# An antibody Fv against a bacterial ketoacyl reductase

The starting design is an antibody Fv whose loops lie across helices and strands of a bacterial ketoacyl reductase sequence. All structures and binding changes here are computed, and none has been checked by measurement.

Target: MSHAAKALIVITGASSGIGLATAKLLSSRGHALLLLARRVEPMNALNLPNTLCRAVDVTDIDAFSAAVKEAQQQFGPIDALVNNAA

Starting design: VH: EVQLVQSGAEVKKPGASVKVSCKASGYTFNYYMMHWVRQAPGQGLEWIGGIFPIFGTTKYRQKFQGRVTMTADTSTSTVYMELSSLRSEDTAVYYCARATFIRDGGTYAFAFDVWGQGTLVTVSS VL: DVQVTQSPSSLSASVGDRVTITCRSSQSVEDSFGYKSLSWYLHKPGKAPQLLIYEASNRLSGVPDRFSGSGSGTDFTLTISSLQPEDFATYYCMQNELTTATFGQGTKVEIK

Here is the predicted structure of the unmutated complex.
């Protein structure tokens, strides 16, 4: 993946209809994304550039933190979090 | 309900540092950014910076770079802002504010939806 | 370096008046999908600021319907259709690039 993205945005609950639409919008603005949900397949199906998809239950703080750390290594410091898992 | 409660007023001399706290309750602290905004007497609101508490990642307005440090204690749901090398123009009310994406009918917006009560910091020359 | 300018800086009005405040950004706050990264806040002395309008025109739940926002690109307005005594305050627009924010200098609304 290219490291030329504007910002790194984390989206929780990203496999939902709203979450998927948000991912497409923010990707079209040139942002790098970390997409988190319990199911990875709908997120992978988007084939978005500069995007990492992980099957993560965000109530598992260790897994959540690890996924964000991985994305930051690829895309730079996190700039925003969209909490869609509520 | 969501609440942000800040530490009490401070009086400081030029050159000193101040550390203001902001304790959050009523929501999942780890899922939200926290920002700091100040208002000097007779002036408007000025954004200082923000922190992602669980990750420790910070972003500061350029003019405060090198003088401000934001930290968080996830065990107490508390964010801190420390401002060093204080000057008289740093006299202000300092607010913490929760930032989130607000979702309504297929739109979303980043905004500061919950604010602390403010902390007066007075720097007397 | 986004700059945000409000006008007027202050105004005096009577209860029942229609009040209009403008906010102008040095860069477009509207993306290719029509999202507008602009919000409006109310600030009364001795109280915390409070969010009124997000994404230029959406009223936060609980905000009276006399408050409305509009605009696109670089030019935005907040309108109070019939000013009430409790609307005496300073109003701020805010533009953001996600985690960074810029407030306008504020508009003080005083009741005559």
């Amino acid at each position: 993946m290219s490291h030329a993205a504007k910002a790194l945005i984390v989206i929780t609950g990203a496999s939902s209809g709203i979450g998927l639409a948000t991912a497409k919008l923010l990707s079209s603005r040139g942002h790098a994304l970390l997409l988190l949900a319990r199911r990875v397949e709908p997120m992978n199906a988007l084939n978005l550039p500069n995007t990492l998809c992980r099957a993560v239950d965000v109530t598992d703080i260790d897994a959540f933190s690890a996924a964000v750390k991985e994305a930051q290594q690829q895309f730079g410091p996190i700039d925003a979090l969209v909490n869609n898992a509520a | 309900e969501v609440q942000l409660v800040q530490s009490g007023a401070e009086v400081k001399k030029p050159g000193a540092s101040v550390k203001v706290s902001c304790k959050a309750s009523g929501y999942t602290f780890n899922y939200y950014m926290m920002h700091w905004v100040r208002q000097a007497p007779g002036q408007g609101l000025e954004w200082i910076g923000g922190i992602f508490p669980i990750f420790g990642t910070t972003k500061y307005r350029q003019k405060f770079q090198g003088r401000v440090t934001m930290t968080a204690d996830t065990s107490t749901s508390t964010v801190y802002m420390e401002l060093s090398s204080l000057r008289s123009e740093d006299t202000a009310v300092y607010y913490c504010a929760r930032a989130t994406f607000i979702r309504d009918g297929g739109t979303y917006a980043f905004a500061f939806d919950v604010w602390g009560q403010g902390t007066l910091v007075t720097v007397s020359s | 370096d986004v700059q945000v300018t409000q006008s007027p800086s202050s105004l005096s009005a009577s209860v029942g008046d229609r009040v209009t405040i403008t906010c102008r950004s040095s860069q477009s706050v509207e993306d290719s999908f029509g999202y507008k990264s602009l919000s409006w806040y109310l600030h009364k002395p001795g109280k915390a600021p409070q969010l009124l309008i997000y994404e230029a025109s959406n009223r936060l739940s609980g905000v009276p319907d006399r408050f409305s926002g509009s605009g696109s690109g670089t030019d935005f307005t907040l309108t109070i259709s019939s000013l009430q005594p409790e609307d005496f305050a300073t109003y701020y627009c805010m533009q953001n690039e996600l985690t960074t924010a810029t407030f306008g200098q504020g508009t003080k609304v005083e009741i005559k």

Numbering is sequential along each chain, and binder residues are marked heavy or light. Heavy Tyr31 in CDR-H1 joins heavy Phe52, Ile54 and Phe55 in CDR-H2 over a largely hydrophobic patch that includes target Val58, Ile61, Phe64 and Ile78. CDR-H3 reaches target Ile18, Leu25 and Val82. Salt bridges link heavy Lys59 to target Asp79 and light Asp31 to target Arg29. Each step alters the incumbent, the best design so far.

## Step 1: heavy Ala99Trp

Heavy Ala99 in CDR-H3 has no steady target contact. The Ala99Trp variant gains predicted affinity and becomes the incumbent. Tryptophan makes no steady contact either, so it may act by reshaping the loop. Heavy Tyr108 now reaches target Arg29 and heavy Phe110 meets target Ala80, although some contacts with target Ile18 and Leu25 lapse.

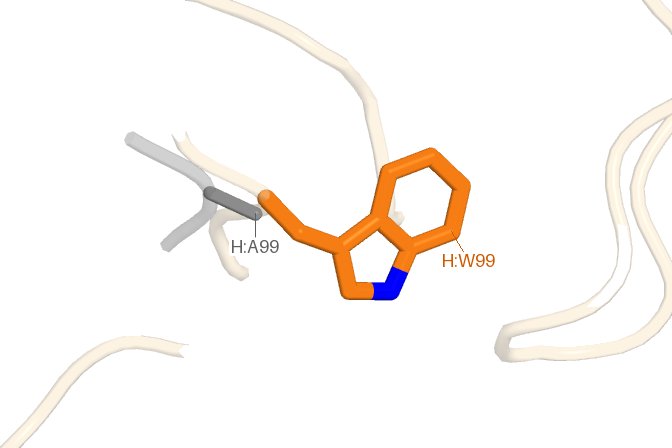
Heavy Ala99Trp, old side chain gray and new orange, with no target residue (blue in other close-ups) near enough to draw. Here and below, any dashes link polar atoms that lie close in one sampled model; only those that persist from model to model count as bonds in the text.

## Step 2: heavy Thr57Ile + light Tyr35Phe

Heavy Thr57 in CDR-H2 grazes target Gln72, Pro77 and Ile78, while light Tyr35 in CDR-L1 rests on target Arg29. Predicted binding is about the same, and the incumbent stays. The isoleucine settles on target Ile78 and the phenylalanine loses steady contact, changes that may offset each other.

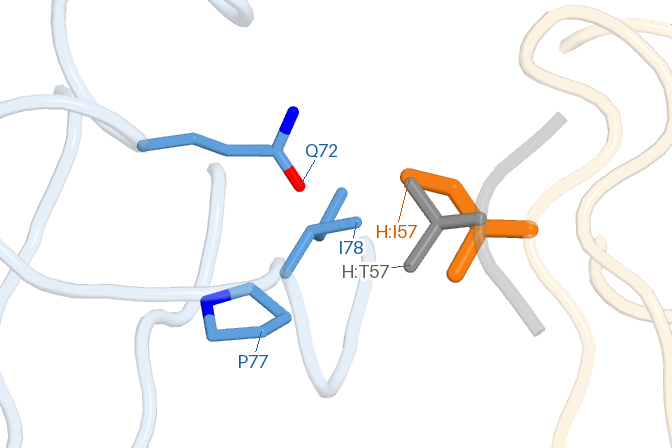
Heavy Thr57Ile beside target Gln72, Pro77 and Ile78.

## Step 3: heavy Tyr31Ala + heavy Ile54Arg

Heavy Tyr31 lies against target Phe64, Leu81 and Asn83, and heavy Ile54 against target Ile61 and Phe64. The pair appears severely detrimental to predicted binding and is dropped. No reliable bound structure emerges. Removing a ring and placing a charge by a hydrophobic patch could both contribute.

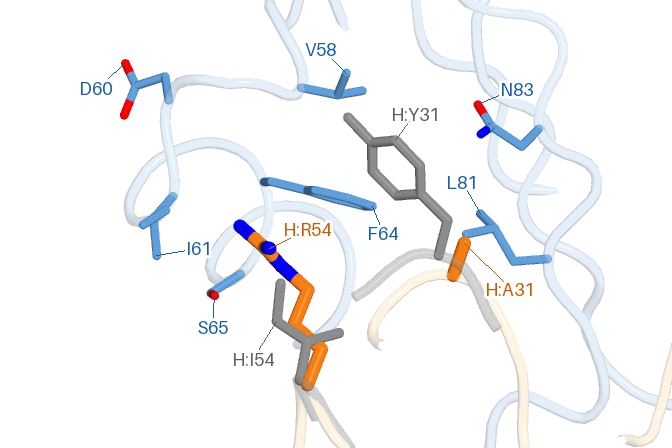
Heavy Tyr31Ala + heavy Ile54Arg near target Ile61, Phe64, Leu81 and Asn83.

## Step 4: heavy Tyr31Phe + heavy Tyr108Phe

Both swaps remove a hydroxyl, from heavy Tyr31 beside target Phe64 and from heavy Tyr108, which covers target Leu25, Leu26 and Arg29 from CDR-H3. Against the incumbent, this variant ties on predicted affinity and is not kept. Both rings hold similar contacts, suggesting that neither hydroxyl matters much.

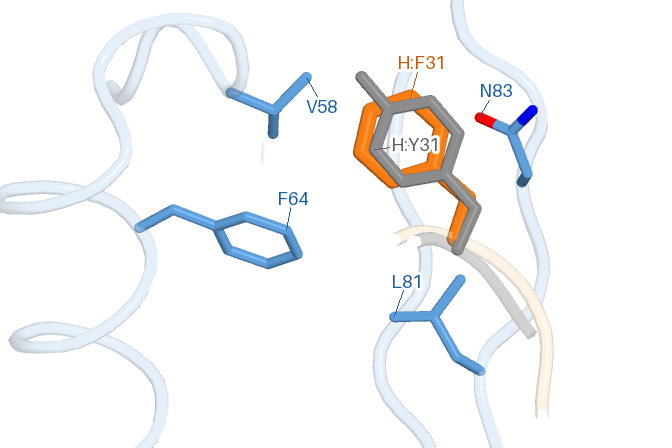
Heavy Tyr31Phe with target Val58, Phe64, Leu81 and Asn83.

## Step 5: light Asp31Ser

Light Asp31 in CDR-L1 now only brushes target Arg29. The Asp31Ser variant roughly keeps its predicted affinity, and the incumbent stands. Serine brushes the same residue. The starting salt bridge is already absent, which may explain why the charge is dispensable.

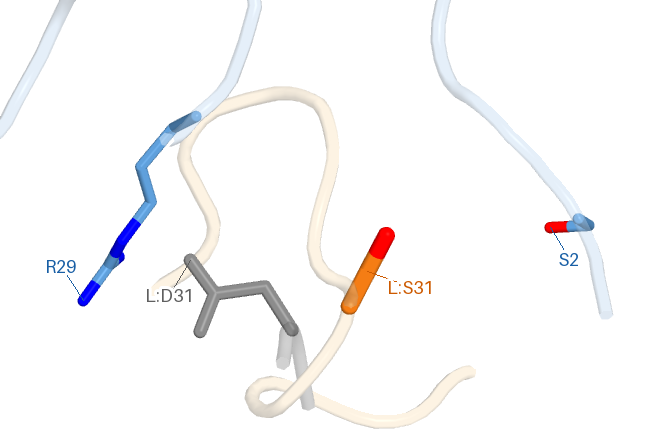
Light Asp31Ser near target Ser2 and Arg29.

## Step 6: heavy Tyr31Lys + heavy Phe52Val

Heavy Tyr31 meets target Phe64, Leu81 and Asn83, while heavy Phe52 covers target Ile78, Ala80 and Leu81. The predicted change is a decrease in binding, so both swaps are discarded. Lysine retains target Asn83 and hydrogen-bonds to the backbone of target Ala86, but valine makes no steady contact. Lost hydrophobic packing at either site is the likely cost.

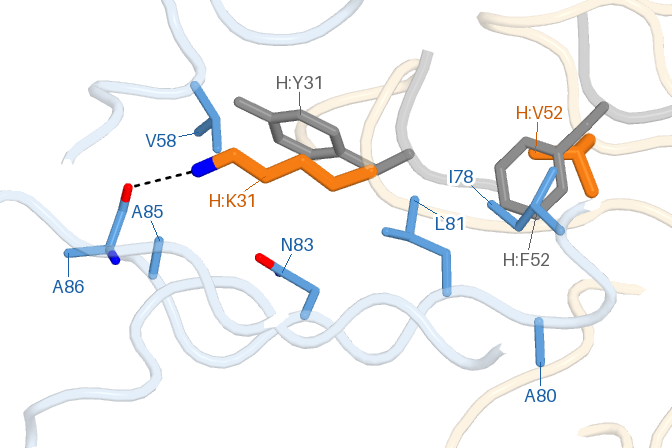
Heavy Tyr31Lys + heavy Phe52Val with target Ile78, Leu81, Asn83 and Ala86.

## Step 7: heavy Lys59Tyr + heavy Gly106Asp

Heavy Lys59 in CDR-H2 forms its salt bridge with target Asp79, and heavy Gly106 in CDR-H3 has no steady partner. The pair appears beneficial to predicted binding and is carried forward. Tyrosine hydrogen-bonds to target Asp79 and the backbone of target Ile78, while the new aspartate skims target Leu25 and Arg29. The hydrogen bonds or the acid's proximity to arginine could help, but neither swap is tested alone.

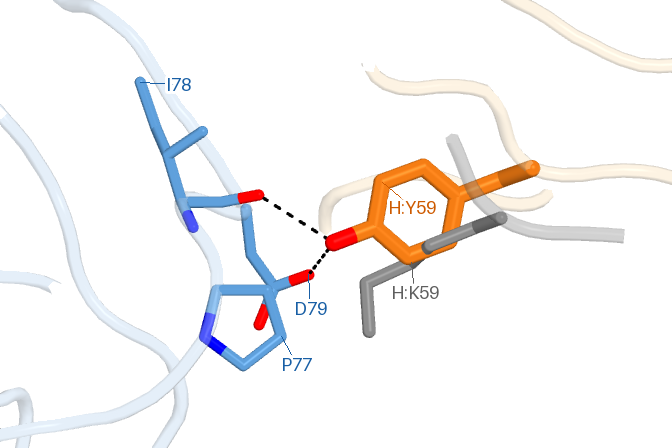
Heavy Lys59Tyr beside target Pro77, Ile78 and Asp79.

## Step 8: light Thr99Leu

Light Thr99 in CDR-L3 rests on target Asp79. Against the incumbent, Thr99Leu loses on predicted affinity and is dropped. Leucine keeps that contact and adds a hydrogen bond through its backbone, but heavy Tyr59 loses its bond to target Asp79 and light Leu98 leaves target Ile9. The larger, nonpolar side chain probably disturbs its neighbours.

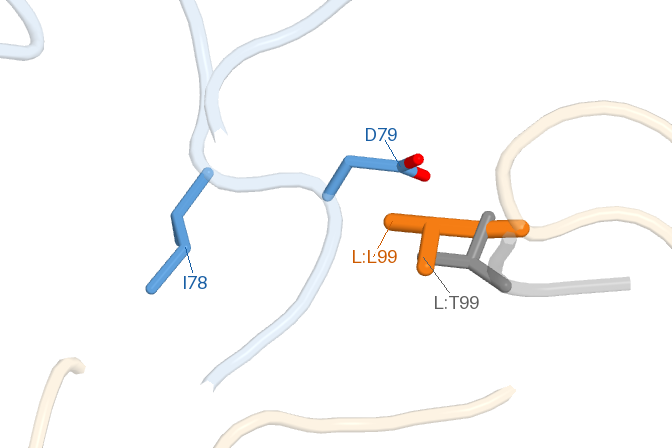
Light Thr99Leu beside target Ile78 and Asp79.

## Step 9: heavy Tyr59Phe + heavy Phe101Tyr

Heavy Tyr59 hydrogen-bonds to target Ile78 and Asp79, and heavy Phe101 in CDR-H3 sits among target Thr22, Leu26 and Val82. The variant loses predicted affinity and is set aside. Heavy Phe59 forms neither hydrogen bond, and heavy Tyr101 misses target Leu26. Either removing a bonded hydroxyl or adding one in nonpolar surroundings could be responsible.

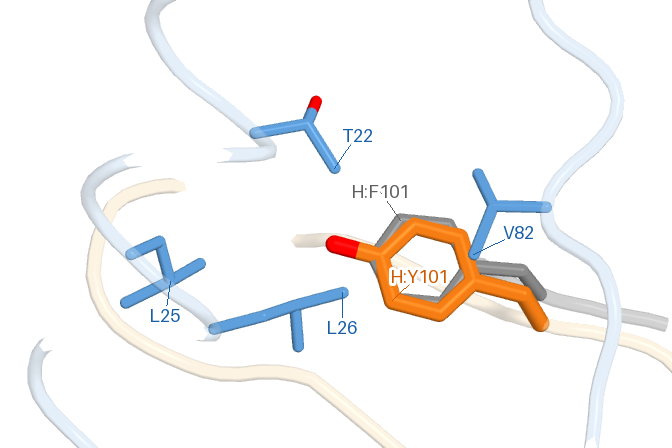
Heavy Phe101Tyr among target Thr22, Leu25, Leu26 and Val82.

## Step 10: heavy Arg103Leu

Heavy Arg103 in CDR-H3 leans on target Ala21 and hydrogen-bonds to target Thr22. Computed binding decreases with the swap, so arginine stays. Leucine only grazes target Thr22 and Leu25, probably because it lacks the reach and hydrogen-bond donors to engage this helix.

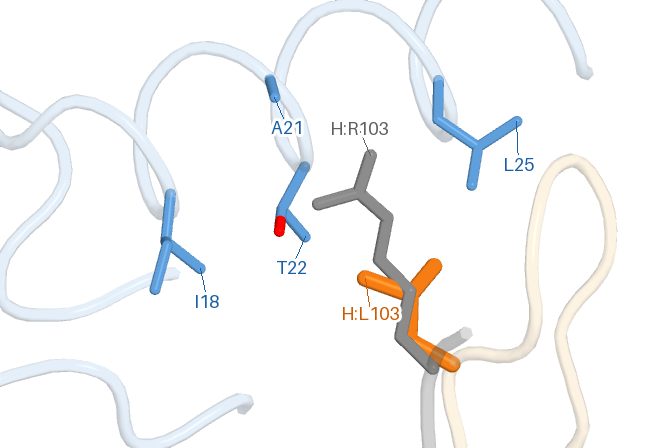
Heavy Arg103Leu facing target Ile18, Ala21, Thr22 and Leu25.

## Step 11: heavy Phe101Val + heavy Tyr108Ser

Together, heavy Phe101 and Tyr108 cover target Thr22, Leu25, Leu26, Arg29 and Val82. The double swap appears highly detrimental to predicted binding and is rejected. The complex cannot be modelled with confidence, but two small side chains would plausibly leave much of this surface uncovered.

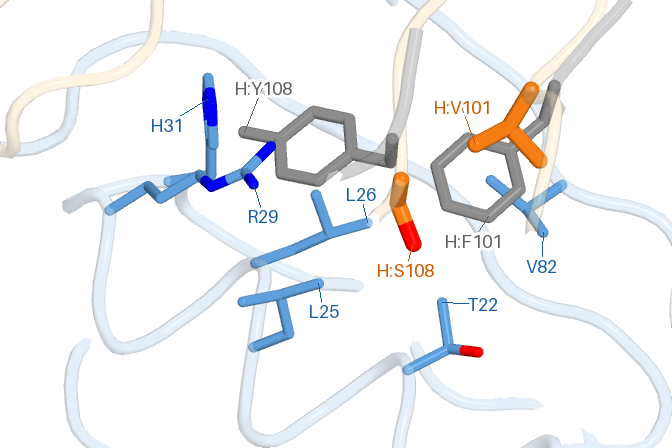
Heavy Phe101Val + heavy Tyr108Ser with target Thr22, Leu25, Leu26, Arg29 and Val82.

## Step 12: heavy Tyr108Glu

This swap changes only heavy Tyr108, the ring on target Leu25, Leu26 and Arg29. Against the incumbent, it loses heavily on predicted affinity and is discarded. No trustworthy pose results. Although glutamate could in principle pair with the arginine, the two leucines probably need a broad nonpolar partner.

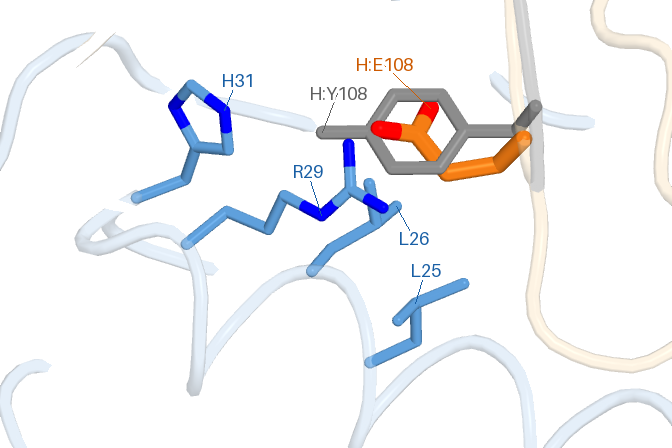
Heavy Tyr108Glu near target Leu25, Leu26, Arg29 and His31.

## Step 13: heavy Phe55Tyr

Heavy Phe55 nestles among target Phe64, Val68 and Ile78. The Phe55Tyr variant loses predicted affinity and is not kept. Tyrosine gives up target Phe64, and neighbouring heavy Ile54 loses target Ile61. The hydroxyl likely shifts the ring within this hydrophobic site.

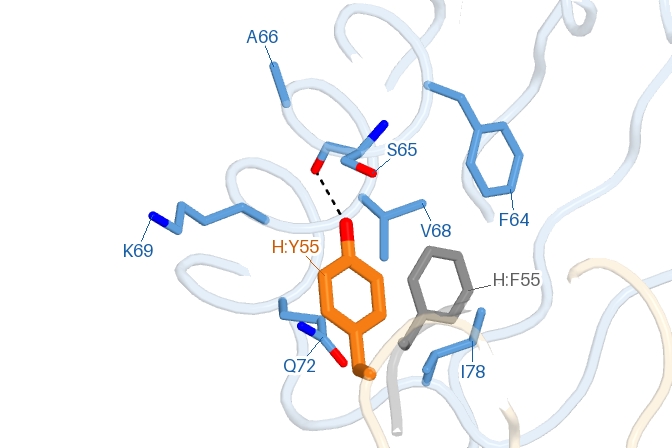
Heavy Phe55Tyr among target Phe64, Val68, Gln72 and Ile78.

## Step 14: heavy Tyr31Ile

In the incumbent, heavy Tyr31 touches target Val58, Phe64 and Asn83. The predicted change is an increase in binding, and the swap is adopted. Isoleucine keeps those partners and adds target Thr12, while heavy Asn30 and Tyr32 gain hydrogen bonds to the target's Val58 backbone and Asn83, respectively. A compact, branched hydrophobe may let CDR-H1 settle closer.

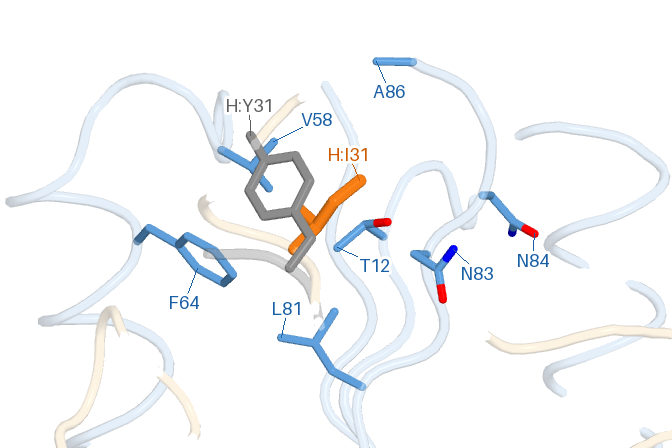
Heavy Tyr31Ile with target Thr12, Val58, Phe64 and Asn83.

## Step 15: heavy Ile31Leu + light Phe33Lys

Heavy Ile31 contacts target Thr12, Val58, Phe64 and Asn83, and the backbone of light Phe33 in CDR-L1 hydrogen-bonds to target Lys6. The pair appears beneficial to predicted binding and joins the incumbent. Leucine loses target Thr12, and lysine only skims target Ser28 and Arg29. Elsewhere, CDR-H3 gains packing on target Leu26 and Val82, while heavy Asn30 and Thr100 lose hydrogen bonds. These mixed changes do not explain the gain or single out either swap.

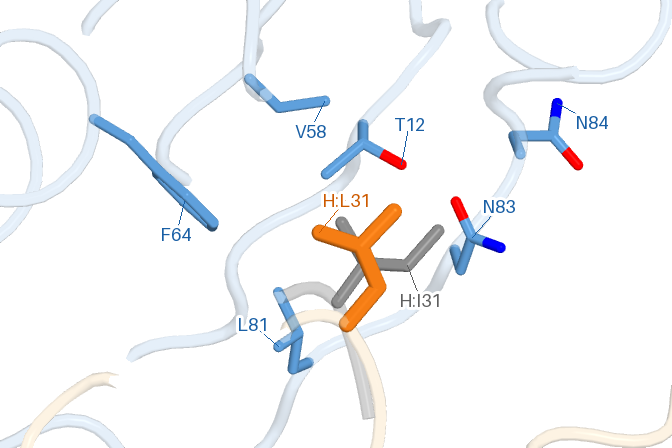
Heavy Ile31Leu with target Thr12, Val58, Phe64 and Asn83.

## Step 16: heavy Phe101Ile

Heavy Phe101 spans target Thr22 and Leu26 on a helix and target Val82 on a strand. Against the incumbent, Phe101Ile loses on predicted affinity and is dropped. Isoleucine holds only the valine, suggesting that it is too short to bridge helix and strand.

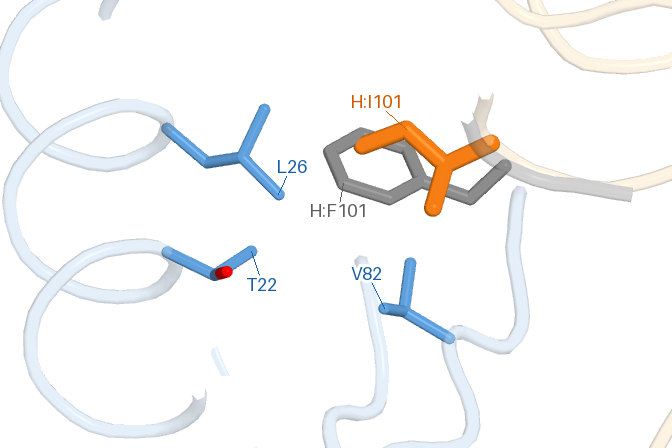
Heavy Phe101Ile beside target Thr22, Leu26 and Val82.

## Step 17: heavy Asp106Glu

Heavy Asp106 hydrogen-bonds through its backbone to target Arg29. The Asp106Glu variant essentially keeps its predicted affinity, leaving the incumbent in place. Glutamate makes only glancing contact with target Leu25 and Arg29, so the lost bond seems to matter little.

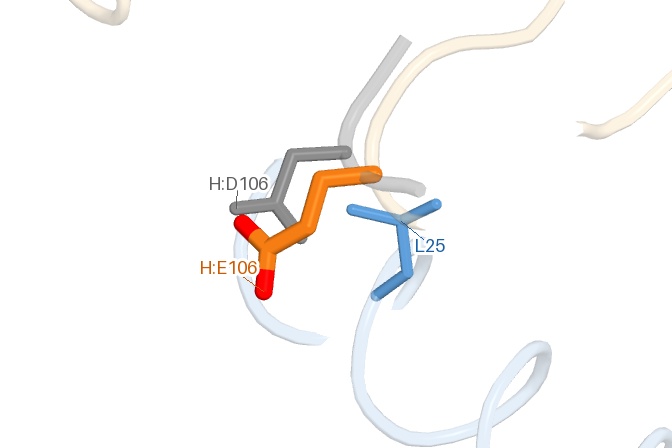
Heavy Asp106Glu near target Leu25.

## The final design and what the target wants

The best design of the series carries heavy Tyr31Leu + Lys59Tyr + Ala99Trp + Gly106Asp and light Phe33Lys. Its predicted binding ranks far above that of the start, and its interface is modelled with confidence.

Final design: VH: EVQLVQSGAEVKKPGASVKVSCKASGYTFNLYMMHWVRQAPGQGLEWIGGIFPIFGTTYYRQKFQGRVTMTADTSTSTVYMELSSLRSEDTAVYYCARWTFIRDGDTYAFAFDVWGQGTLVTVSS VL: DVQVTQSPSSLSASVGDRVTITCRSSQSVEDSKGYKSLSWYLHKPGKAPQLLIYEASNRLSGVPDRFSGSGSGTDFTLTISSLQPEDFATYYCMQNELTTATFGQGTKVEIK

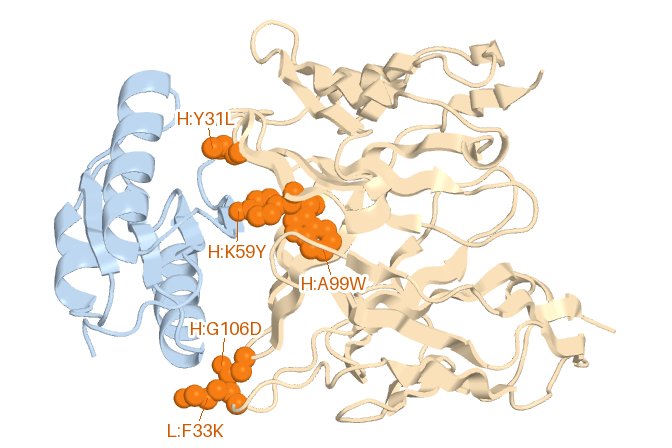
The final complex, target pale blue and binder pale orange, with side chains that differ from the start as orange spheres.

The predictions favor two hydrophobic clusters, both on the heavy chain. Around target Val58, Phe64 and Ile78, they favor leucine or isoleucine at heavy 31 and phenylalanine at heavy 55. Heavy Phe52 and Ile54 also seem worth keeping, though each is changed only alongside another swap. Around target Leu25, Leu26 and Val82, they favor phenylalanine at heavy 101 and an aromatic ring at heavy 108, perhaps supported indirectly by heavy Trp99.

The favored polar partners are heavy Arg103 for target Thr22 and heavy Tyr59, introduced together with heavy Asp106, for the backbone of target Ile78. Light 31 and heavy 106 tolerate modest swaps.

The predictions disfavor shrinking the central rings at heavy 101 and 108, placing charges in either cluster, adding a hydroxyl at heavy 55, and putting leucine at heavy 103 or light 99.